Scientist: The target is tail completion protein gp17 from Bacillaceae, possibly one domain of it, and the binder is a minibinder.
Target sequence: MSDIGTEELQIAIYNQLKAQGLNVYSTVLPKEYSFPMVKMEEEYLTDQSTKNKIHWEIYHVLHIFSLSKSKEEINEYNQKVIQALREPFELMNGFYVSKSRLDYLQTLREEDAFHGVLRFTFTISKG
Starting binder sequence: SEEKRRRREAIYDAYGPELEALARLFRPLKRALREALRDADPESAERIRRFLIALDDAYSQLERRFLRELIAVDQ

Predicted structure:
Amino acid sequence: MSDIGTEELQIAIYNQLKAQGLNVYSTVLPKEYSFPMVKMEEEYLTDQSTKNKIHWEIYHVLHIFSLSKSKEEINEYNQKVIQALREPFELMNGFYVSKSRLDYLQTLREEDAFHGVLRFTFTISKG
Amino acid sequence: SEEKRRRREAIYDAYGPELEALARLFRPLKRALREALRDADPESAERIRRFLIALDDAYSQLERRFLRELIAVDQ
């Protein structure tokens, strides 16, 4: 069981996004992939954790891809991701997200797709 | 079409093994980081954290190329 809730956070993010009806991948893309999609990057700790280990900040980057010719689809996906993750939420094993911050959102027109990049910083606490 | 399917399979064969190899490194390194933090060993934790960042950069760059090639087939 994780002392800092990183695995619990990853599971919760995946589940929150699926509950919004989003197409989410957290591992190497399977051959049955489809667009639009949310691809979760691997999370990692910052060195901002306290010595008592009650609070941790974890960065999570999410990538969104849309093959639509208009921005409507990626804008909708961006908003659903933000809505799913913006508010505090409970995690397994007594952990919870006490604070969620959207650090940036950038949407780019790439050659053949719209690409959204969202970074969140989550503060993880244990009661 | 079957031609698009064959092209996608070739892209998976070219990129898949390296993506999987990089992906396998994350779990043991994340475990090692948790242990270093639990043991209050900040020098080890910092070394592992820096390696995880570099690993994530390498994985993300490779995955971006992989996705670009797949999208080009789907056009």
Nothing here has been tested at the bench: the structures are computed, and so is every effect on binding.

Scientist: The first variant is E9K + K30P + Q75L. Residues 9 and 30 are in the binder's helix 1, and 75 is its C-terminal residue. How does it fare?

Colleague: Predicted affinity falls, so the starting design remains the baseline. There, binder Lys30 forms salt bridges with the target's Glu42 and Glu43, while Gln75 packs against target Asp112; Glu9 has no steady partner. The model doesn't settle the variant in a reliable position, so its new contacts can't be read. Losing a positive charge opposite two acids, to a helix-disrupting proline, probably hurts, but the three mutations can't be separated.

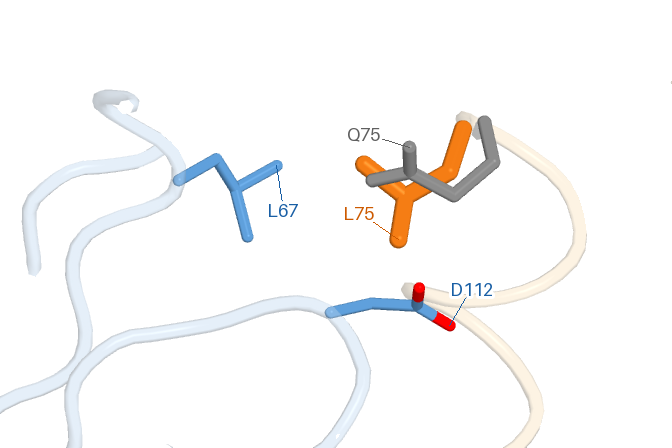
Q75L, with the old side chain in gray, the new one in orange and the target's Leu67 and Asp112 in blue, laid onto the earlier design's pose. Dashes in these pictures mark polar contacts in a single prediction; the description keeps to bonds found in a majority of the models.

Scientist: Next is D56G + Q75W, pairing a helix 2 position with the C-terminus. What changes?

Colleague: Predicted affinity is about the same, and the baseline stays. Asp56 sits near target Glu41, a like-charge pairing that glycine removes. Trp75 keeps the contact with target Asp112 and adds one with the target's Lys69. Binder Arg64 also gains a salt bridge with target Glu110, though Tyr59 loses its packing on Val28. The extra contacts bring no visible benefit, and the contacts don't explain why.

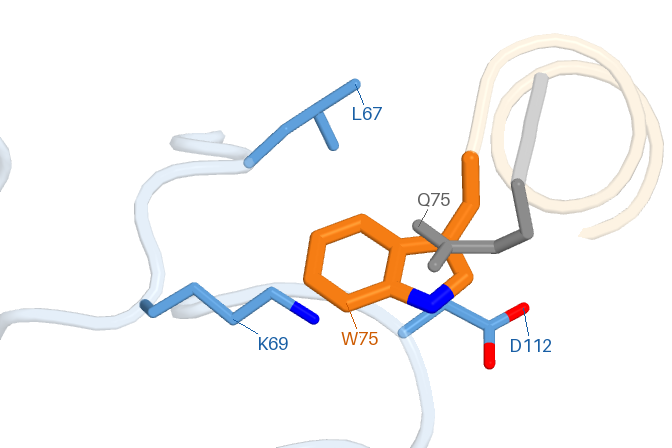
Q75W beside the target's Leu67, Lys69 and Asp112.

Scientist: Then Y12N + E46L + I71K. Position 12 is in helix 1, the other two in helix 2. Which way does this go?

Colleague: Predicted affinity decreases, and the baseline is unchanged. In it, Tyr12 packs on the target's Pro30, Lys31 and Tyr33 and hydrogen-bonds to the backbone of Pro30. Ile71 packs on target Phe35, Leu67 and Asp112, while Glu46 touches nothing steadily. No trustworthy placement emerges for the variant. A likely reason is that polar or charged side chains replace an aromatic and an aliphatic one at packed positions, though the share of each mutation is unknown.

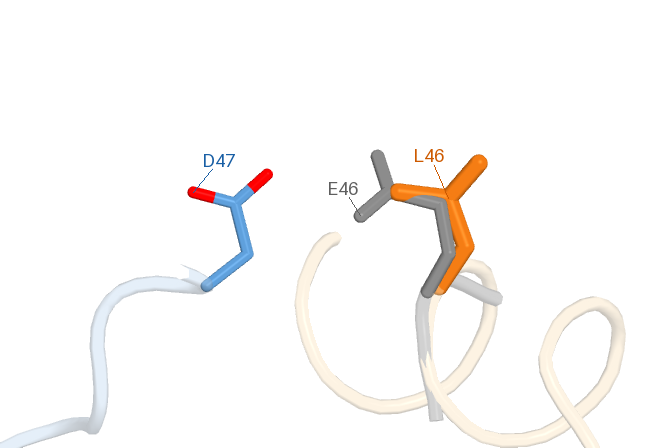
E46L near the target's Asp47, laid onto the earlier design's pose.

Scientist: What about L37M + L67E + L70V, at the end of helix 1 and along helix 2?

Colleague: It lowers predicted affinity, so the baseline holds. Binder Leu37 packs on target Trp56, Leu67 on target Phe65 and Leu70 on target Tyr33. The variant's pose is too uncertain to show what replaces those contacts. Putting a charged glutamate against an aromatic ring is the most obvious mismatch, but this combination doesn't prove it is the cause.

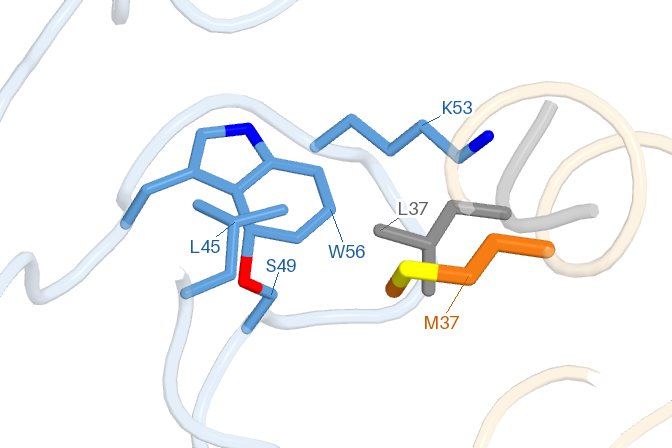
L37M near the target's Leu45, Ser49, Lys53 and Trp56, laid onto the earlier design's pose.

Scientist: Position 67 again, now alone: L67I. Does such a small change matter?

Colleague: Yes, predicted affinity rises by a large margin, and L67I enters the baseline. Ile67 still packs on target Phe65 and now also reaches Leu29 in a target loop. Elsewhere, binder Arg64 gains a salt bridge with target Glu110, and Ile71 reaches target Ala113. Leucine and isoleucine are equally greasy and similar in size, so the difference probably lies in side-chain shape. The added contacts look modest for so large an effect.

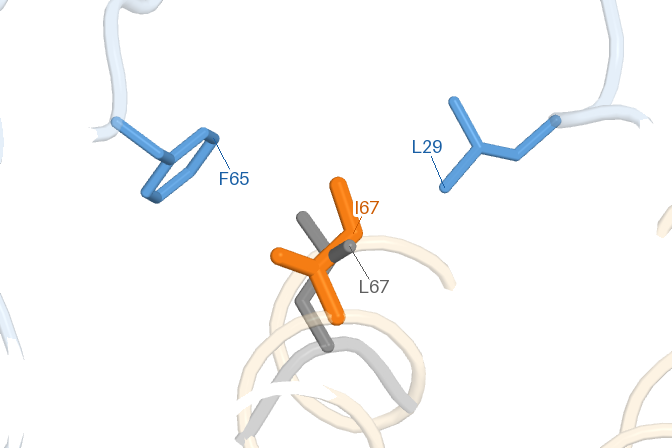
L67I beside the target's Leu29 and Phe65.

Scientist: With Ile67 in place, consider S60T + E63K + R68H, all in helix 2.

Colleague: Predicted affinity falls sharply, and the baseline stays. Glu63 had packed on target Lys39 and formed a salt bridge with it; Ser60 only grazed target Glu41, and Arg68 had no lasting contact. The model gives no dependable pose for the variant. Lys63 would set positive against positive at Lys39, a plausible reason for the drop, although the other mutations could contribute.

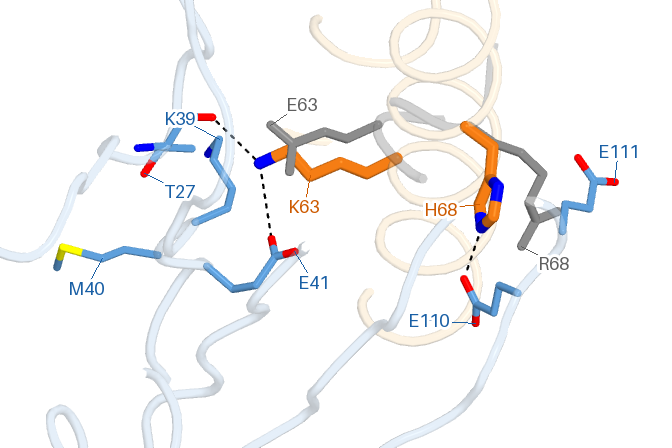
E63K and R68H near the target's Thr27, Lys39, Met40, Glu41, Glu110 and Glu111.

Scientist: D56S comes next, by itself. Is removing that acid from helix 2 useful?

Colleague: Not here: predicted affinity decreases, and Asp56 stays in the baseline. The mutation removes a negative charge close to target Glu41, which might have been expected to help. Ser56, however, makes only a slight contact with target Glu42, and binder Arg34 loses its packing on target Ser2. These contacts don't fully explain the fall.

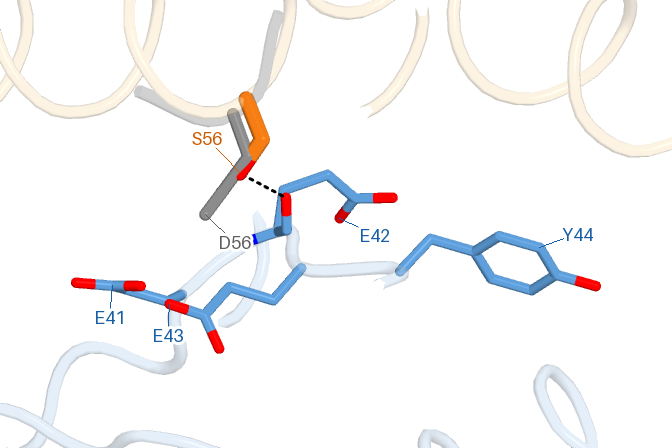
D56S beside the target's Glu41, Glu42, Glu43 and Tyr44.

Scientist: Back to position 67 with I67M. What does methionine do there?

Colleague: It cuts predicted affinity heavily, so Ile67 remains in the baseline. Met67 keeps target Leu29 and Phe65 and adds Phe35 and Met37, while binder Arg34 gains a salt bridge with target Asp3. On contacts alone it looks richer. Perhaps methionine's longer, more flexible chain suits this spot less than compact isoleucine, but the contacts themselves don't show a fault.

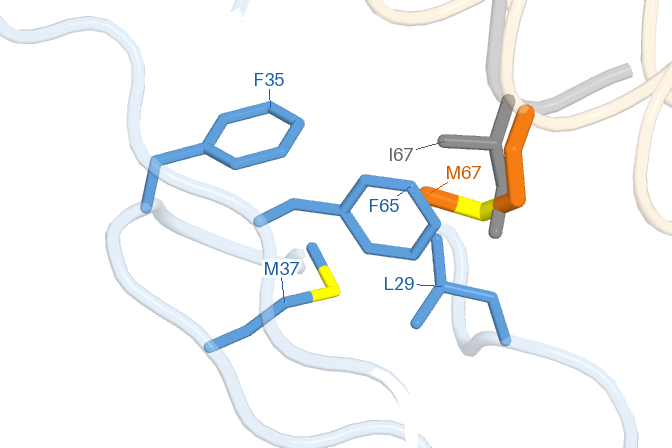
I67M among the target's Leu29, Phe35, Met37 and Phe65.

Scientist: E63R tests position 63 without companions. How does it compare with the baseline?

Colleague: Predicted affinity drops a long way, and Glu63 is kept. Glu63 packs on target Lys39 and pairs with its charge; Arg63 has the same charge as that lysine. The variant's placement is unreliable, so no replacement contact can be described. Repulsion is the likely reason, and this time no other mutation shares the blame.

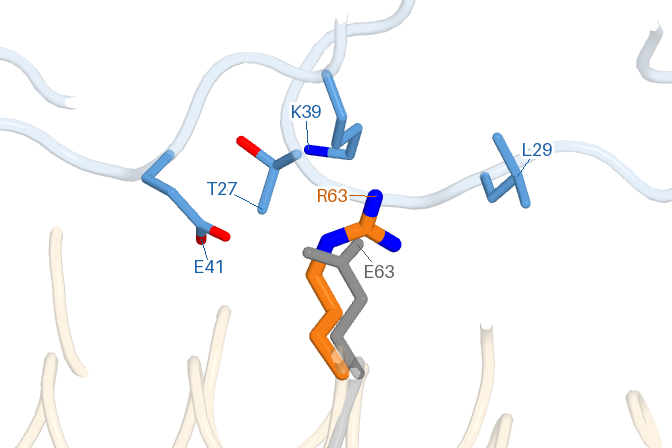
E63R near the target's Thr27, Leu29, Lys39 and Glu41.

Scientist: Now Y12F + F51Q, one mutation in each helix.

Colleague: Predicted affinity increases, and both mutations join the baseline. Phe12 keeps packing on the target's Pro30, Lys31 and Tyr33, but gives up Tyr12's hydrogen bonds to the backbone of Leu29 and Pro30. Residue 51 has no steady target contact before or after. It may be that the aromatic ring matters more than the hydroxyl at position 12, but the gain could equally come from Gln51.

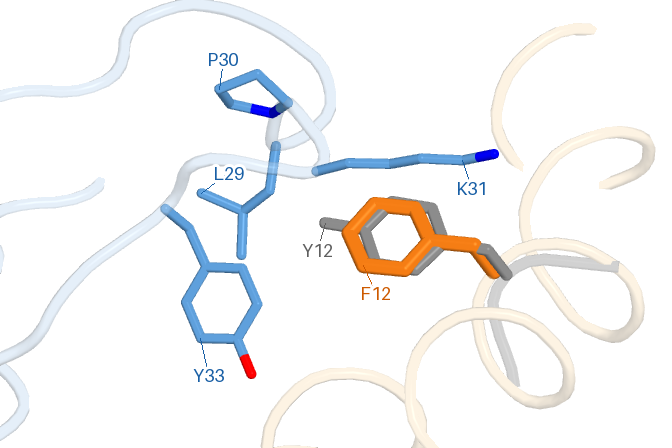
Y12F beside the target's Leu29, Pro30, Lys31 and Tyr33.

Scientist: D56S returns in company: I53N + D56S + S60G, all in helix 2. Does the context change the answer?

Colleague: It does, since predicted affinity rises and all three mutations are carried forward. Asn53 still packs on target Tyr44 and adds a side-chain hydrogen bond to the backbone of Leu45. Ser56 leaves the like-charge contact with Glu41 and hydrogen-bonds to the backbone of target Glu43. Gly60 loses Ser60's hydrogen bond to Glu41. Small polar side chains seem to suit this exposed loop backbone, though no single mutation can claim the gain.

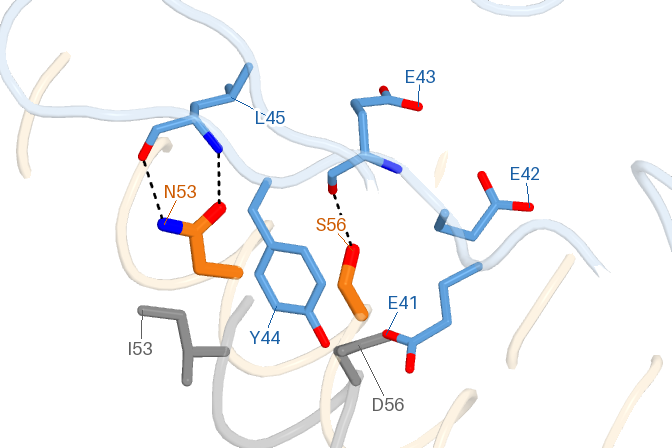
I53N and D56S beside the target's Glu41, Glu42, Glu43, Tyr44 and Leu45.

Scientist: Two arginines in helix 2 change next: R49M + R64E.

Colleague: Predicted affinity falls, and both arginines stay in the baseline. Arg49 has a salt bridge with target Asp47 and a hydrogen bond to the backbone of Leu45; Met49 only packs, on Leu45 and Trp56. Arg64 pairs with target Glu41 and hydrogen-bonds to His63, whereas Glu64 merely brushes His63 and His115. Lost charge pairing is the probable reason, with the two contributions unresolved.

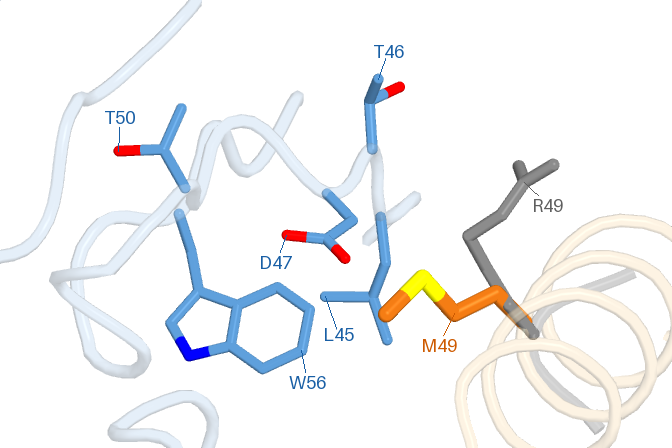
R49M beside the target's Leu45, Asp47, Thr46, Thr50 and Trp56.

Scientist: What about A23K + E63D, which adds a charge in helix 1 and shortens an acid in helix 2?

Colleague: Predicted affinity increases, so both become part of the baseline. Ala23 had no steady contact; Lys23 forms a salt bridge with target Glu42, hydrogen-bonds to Thr27 and packs on Val28. Asp63 keeps the salt bridge with target Lys39, though it also lies near Glu41, a like charge. The new charge pairing at position 23 may help, but the pair was not split.

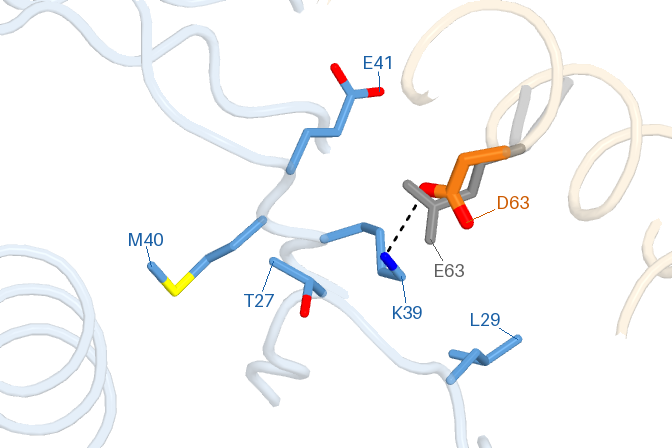
E63D near the target's Thr27, Leu29, Lys39, Met40 and Glu41.

Scientist: F26R puts another positive charge in helix 1. Does the acidic loop reward it?

Colleague: Predicted affinity barely moves, and Phe26 stays in the baseline. Both residues pack on target Glu42, and Arg26 adds salt bridges with Glu42 and Glu43. At the same time, binder Lys30 loses its salt bridge with Glu42, and Glu9 loses one with target Lys31. The new charge pairs may simply be offset by those lost.

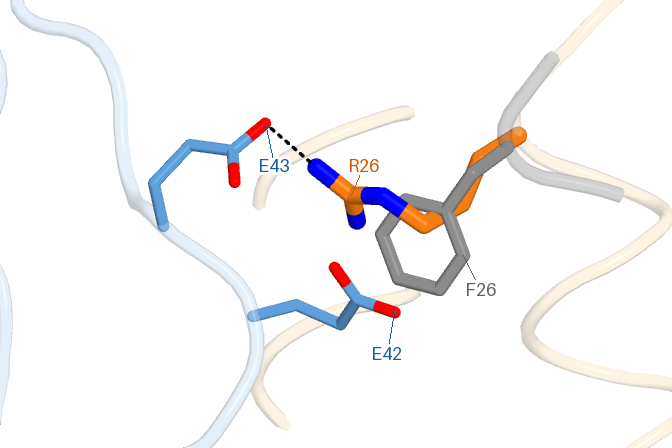
F26R beside the target's Glu42 and Glu43.

Scientist: Next, E9Q + S56T + Y59L, spread over both helices.

Colleague: There is no clear change in predicted affinity, and the baseline is kept. Gln9 swaps a salt bridge with target Lys31 for a hydrogen bond. Thr56 retains the hydrogen bond to the backbone of Glu43 and the packing on Tyr44. Leu59 loses Tyr59's contacts with target Thr27, including a hydrogen bond to its backbone. These positions look tolerant together, although opposing effects could be hidden.

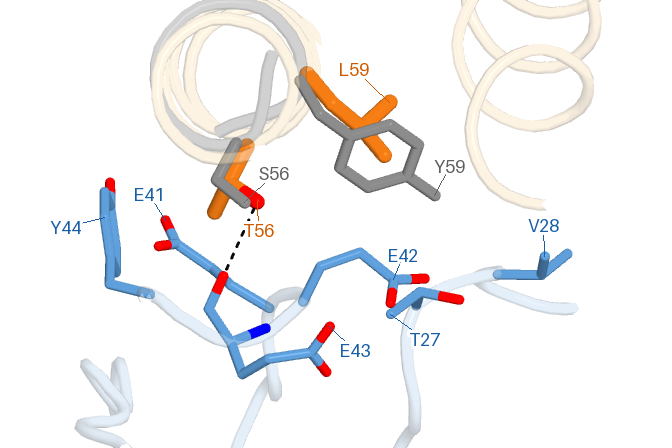
S56T and Y59L near the target's Thr27, Val28, Glu41, Glu42, Glu43 and Tyr44.

Scientist: And R34H + F66A, one in helix 1 and one in helix 2?

Colleague: Predicted affinity again holds about level, so neither mutation is adopted. Arg34 packs on target Asp3 and forms a salt bridge with it; His34 still packs there and hydrogen-bonds to it. Phe66 packs on target Leu29, and Ala66, being much smaller, loses that contact. The large side chain at 66 seems dispensable here, unless a benefit from His34 masks its loss.

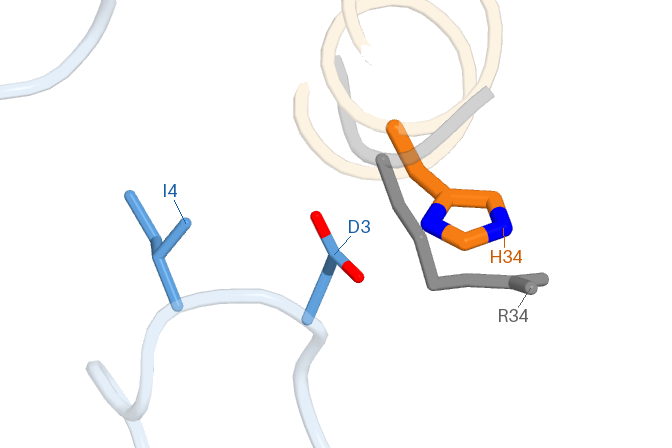
R34H beside the target's Asp3 and Ile4.

Scientist: Consider E9D + F26Y, two conservative changes in helix 1.

Colleague: Predicted affinity stays roughly where it was, and so does the baseline. Asp9 keeps the salt bridge with target Lys31, and Tyr26 keeps packing on target Glu42. Binder Lys30 loses its salt bridge with Glu42. Preserving charge at 9 and an aromatic ring at 26 fits the flat result.

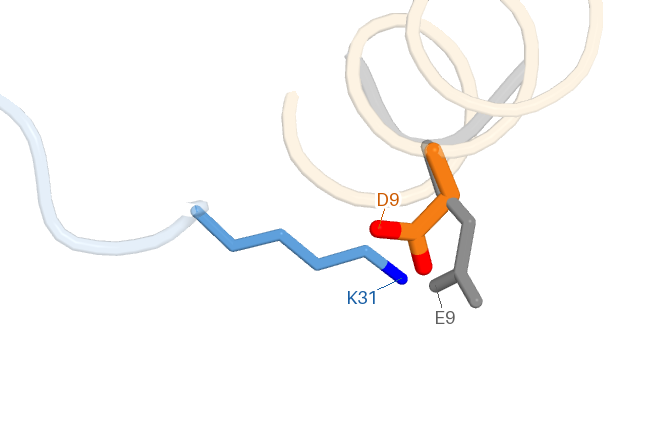
E9D beside the target's Lys31.

Scientist: I67G removes the side chain at position 67. What happens?

Colleague: Predicted affinity falls steeply, and Ile67 stays. Ile67 packs on the target's Lys39 and Phe65; Gly67 has no steady contact. Binder Lys23 also loses its contacts with Thr27 and Val28, and Lys30 its salt bridge with Glu42. The missing hydrophobic bulk is the likely root of the drop.

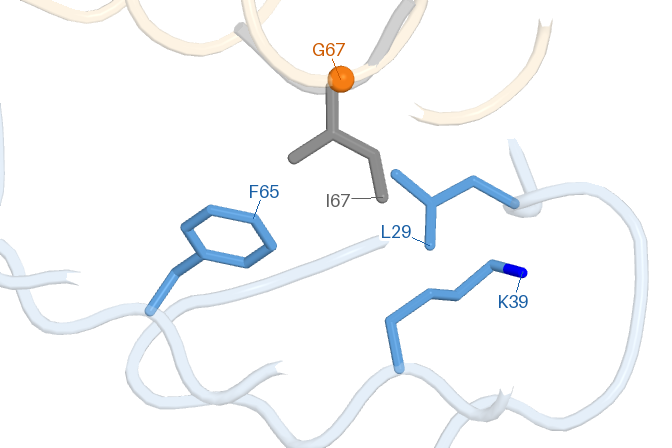
I67G near the target's Leu29, Lys39 and Phe65.

Scientist: Which design finishes as the best, and what separates it from the start?

Colleague: It is the baseline set by A23K + E63D, which also carries Y12F, F51Q, I53N, D56S, S60G and L67I. Its predicted affinity is far higher than the starting design's, and its modelled interface is confident.
Final binder sequence: SEEKRRRREAIFDAYGPELEALKRLFRPLKRALREALRDADPESAERIRRQLNALSDAYGQLDRRFIRELIAVDQ

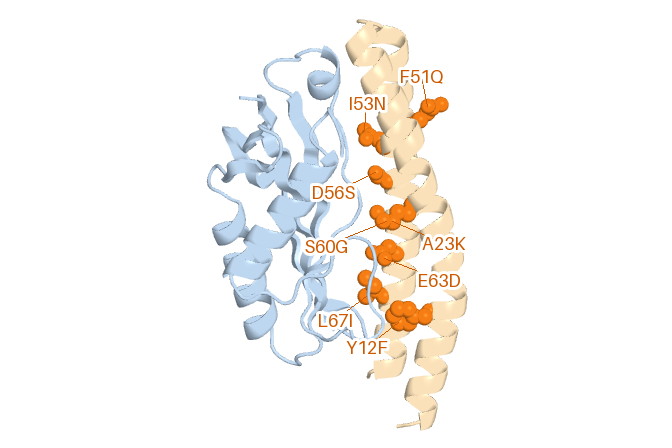
The whole final complex, with the target in pale blue, the binder in pale orange and the side chains that differ from the start as orange spheres.

Scientist: So what does this target want from a binder?

Colleague: The predictions speak most firmly about two helix 2 positions. At 67, facing target Phe65, they favor isoleucine: leucine, methionine and glycine each do worse in single-mutation comparisons. Hydrophobicity and contact alone are not enough there, so shape probably matters. At 63, opposite target Lys39, they favor an acid. Arginine alone is strongly unfavorable, lysine fails in company, and aspartate is accepted within a better pair.

Around the target's acidic Glu42 and Glu43, positive side chains at 23 and 30 fit the chemistry, but more charge is not automatically better, as F26R shows. Arg49 and Arg64, facing Asp47 and Glu41, are worth keeping, though they were only tested together. At position 12, an aromatic side chain against Pro30, Lys31 and Tyr33 looks suitable; asparagine appears only in a losing combination. Aliphatic residues at 70 and 71 also match their surroundings, with similarly shared evidence.

Near Tyr44 and Leu45, Asn53 and Ser56 can reach the target's backbone, yet D56S loses alone and wins only in company, so its value depends on context. Positions 9, 26, 34, 59 and 66 tolerate at least some changes. The predictions favor avoiding positive charge at 63 and anything but isoleucine at 67 among the residues tried, and they warn against judging a mutation by how many contacts it adds.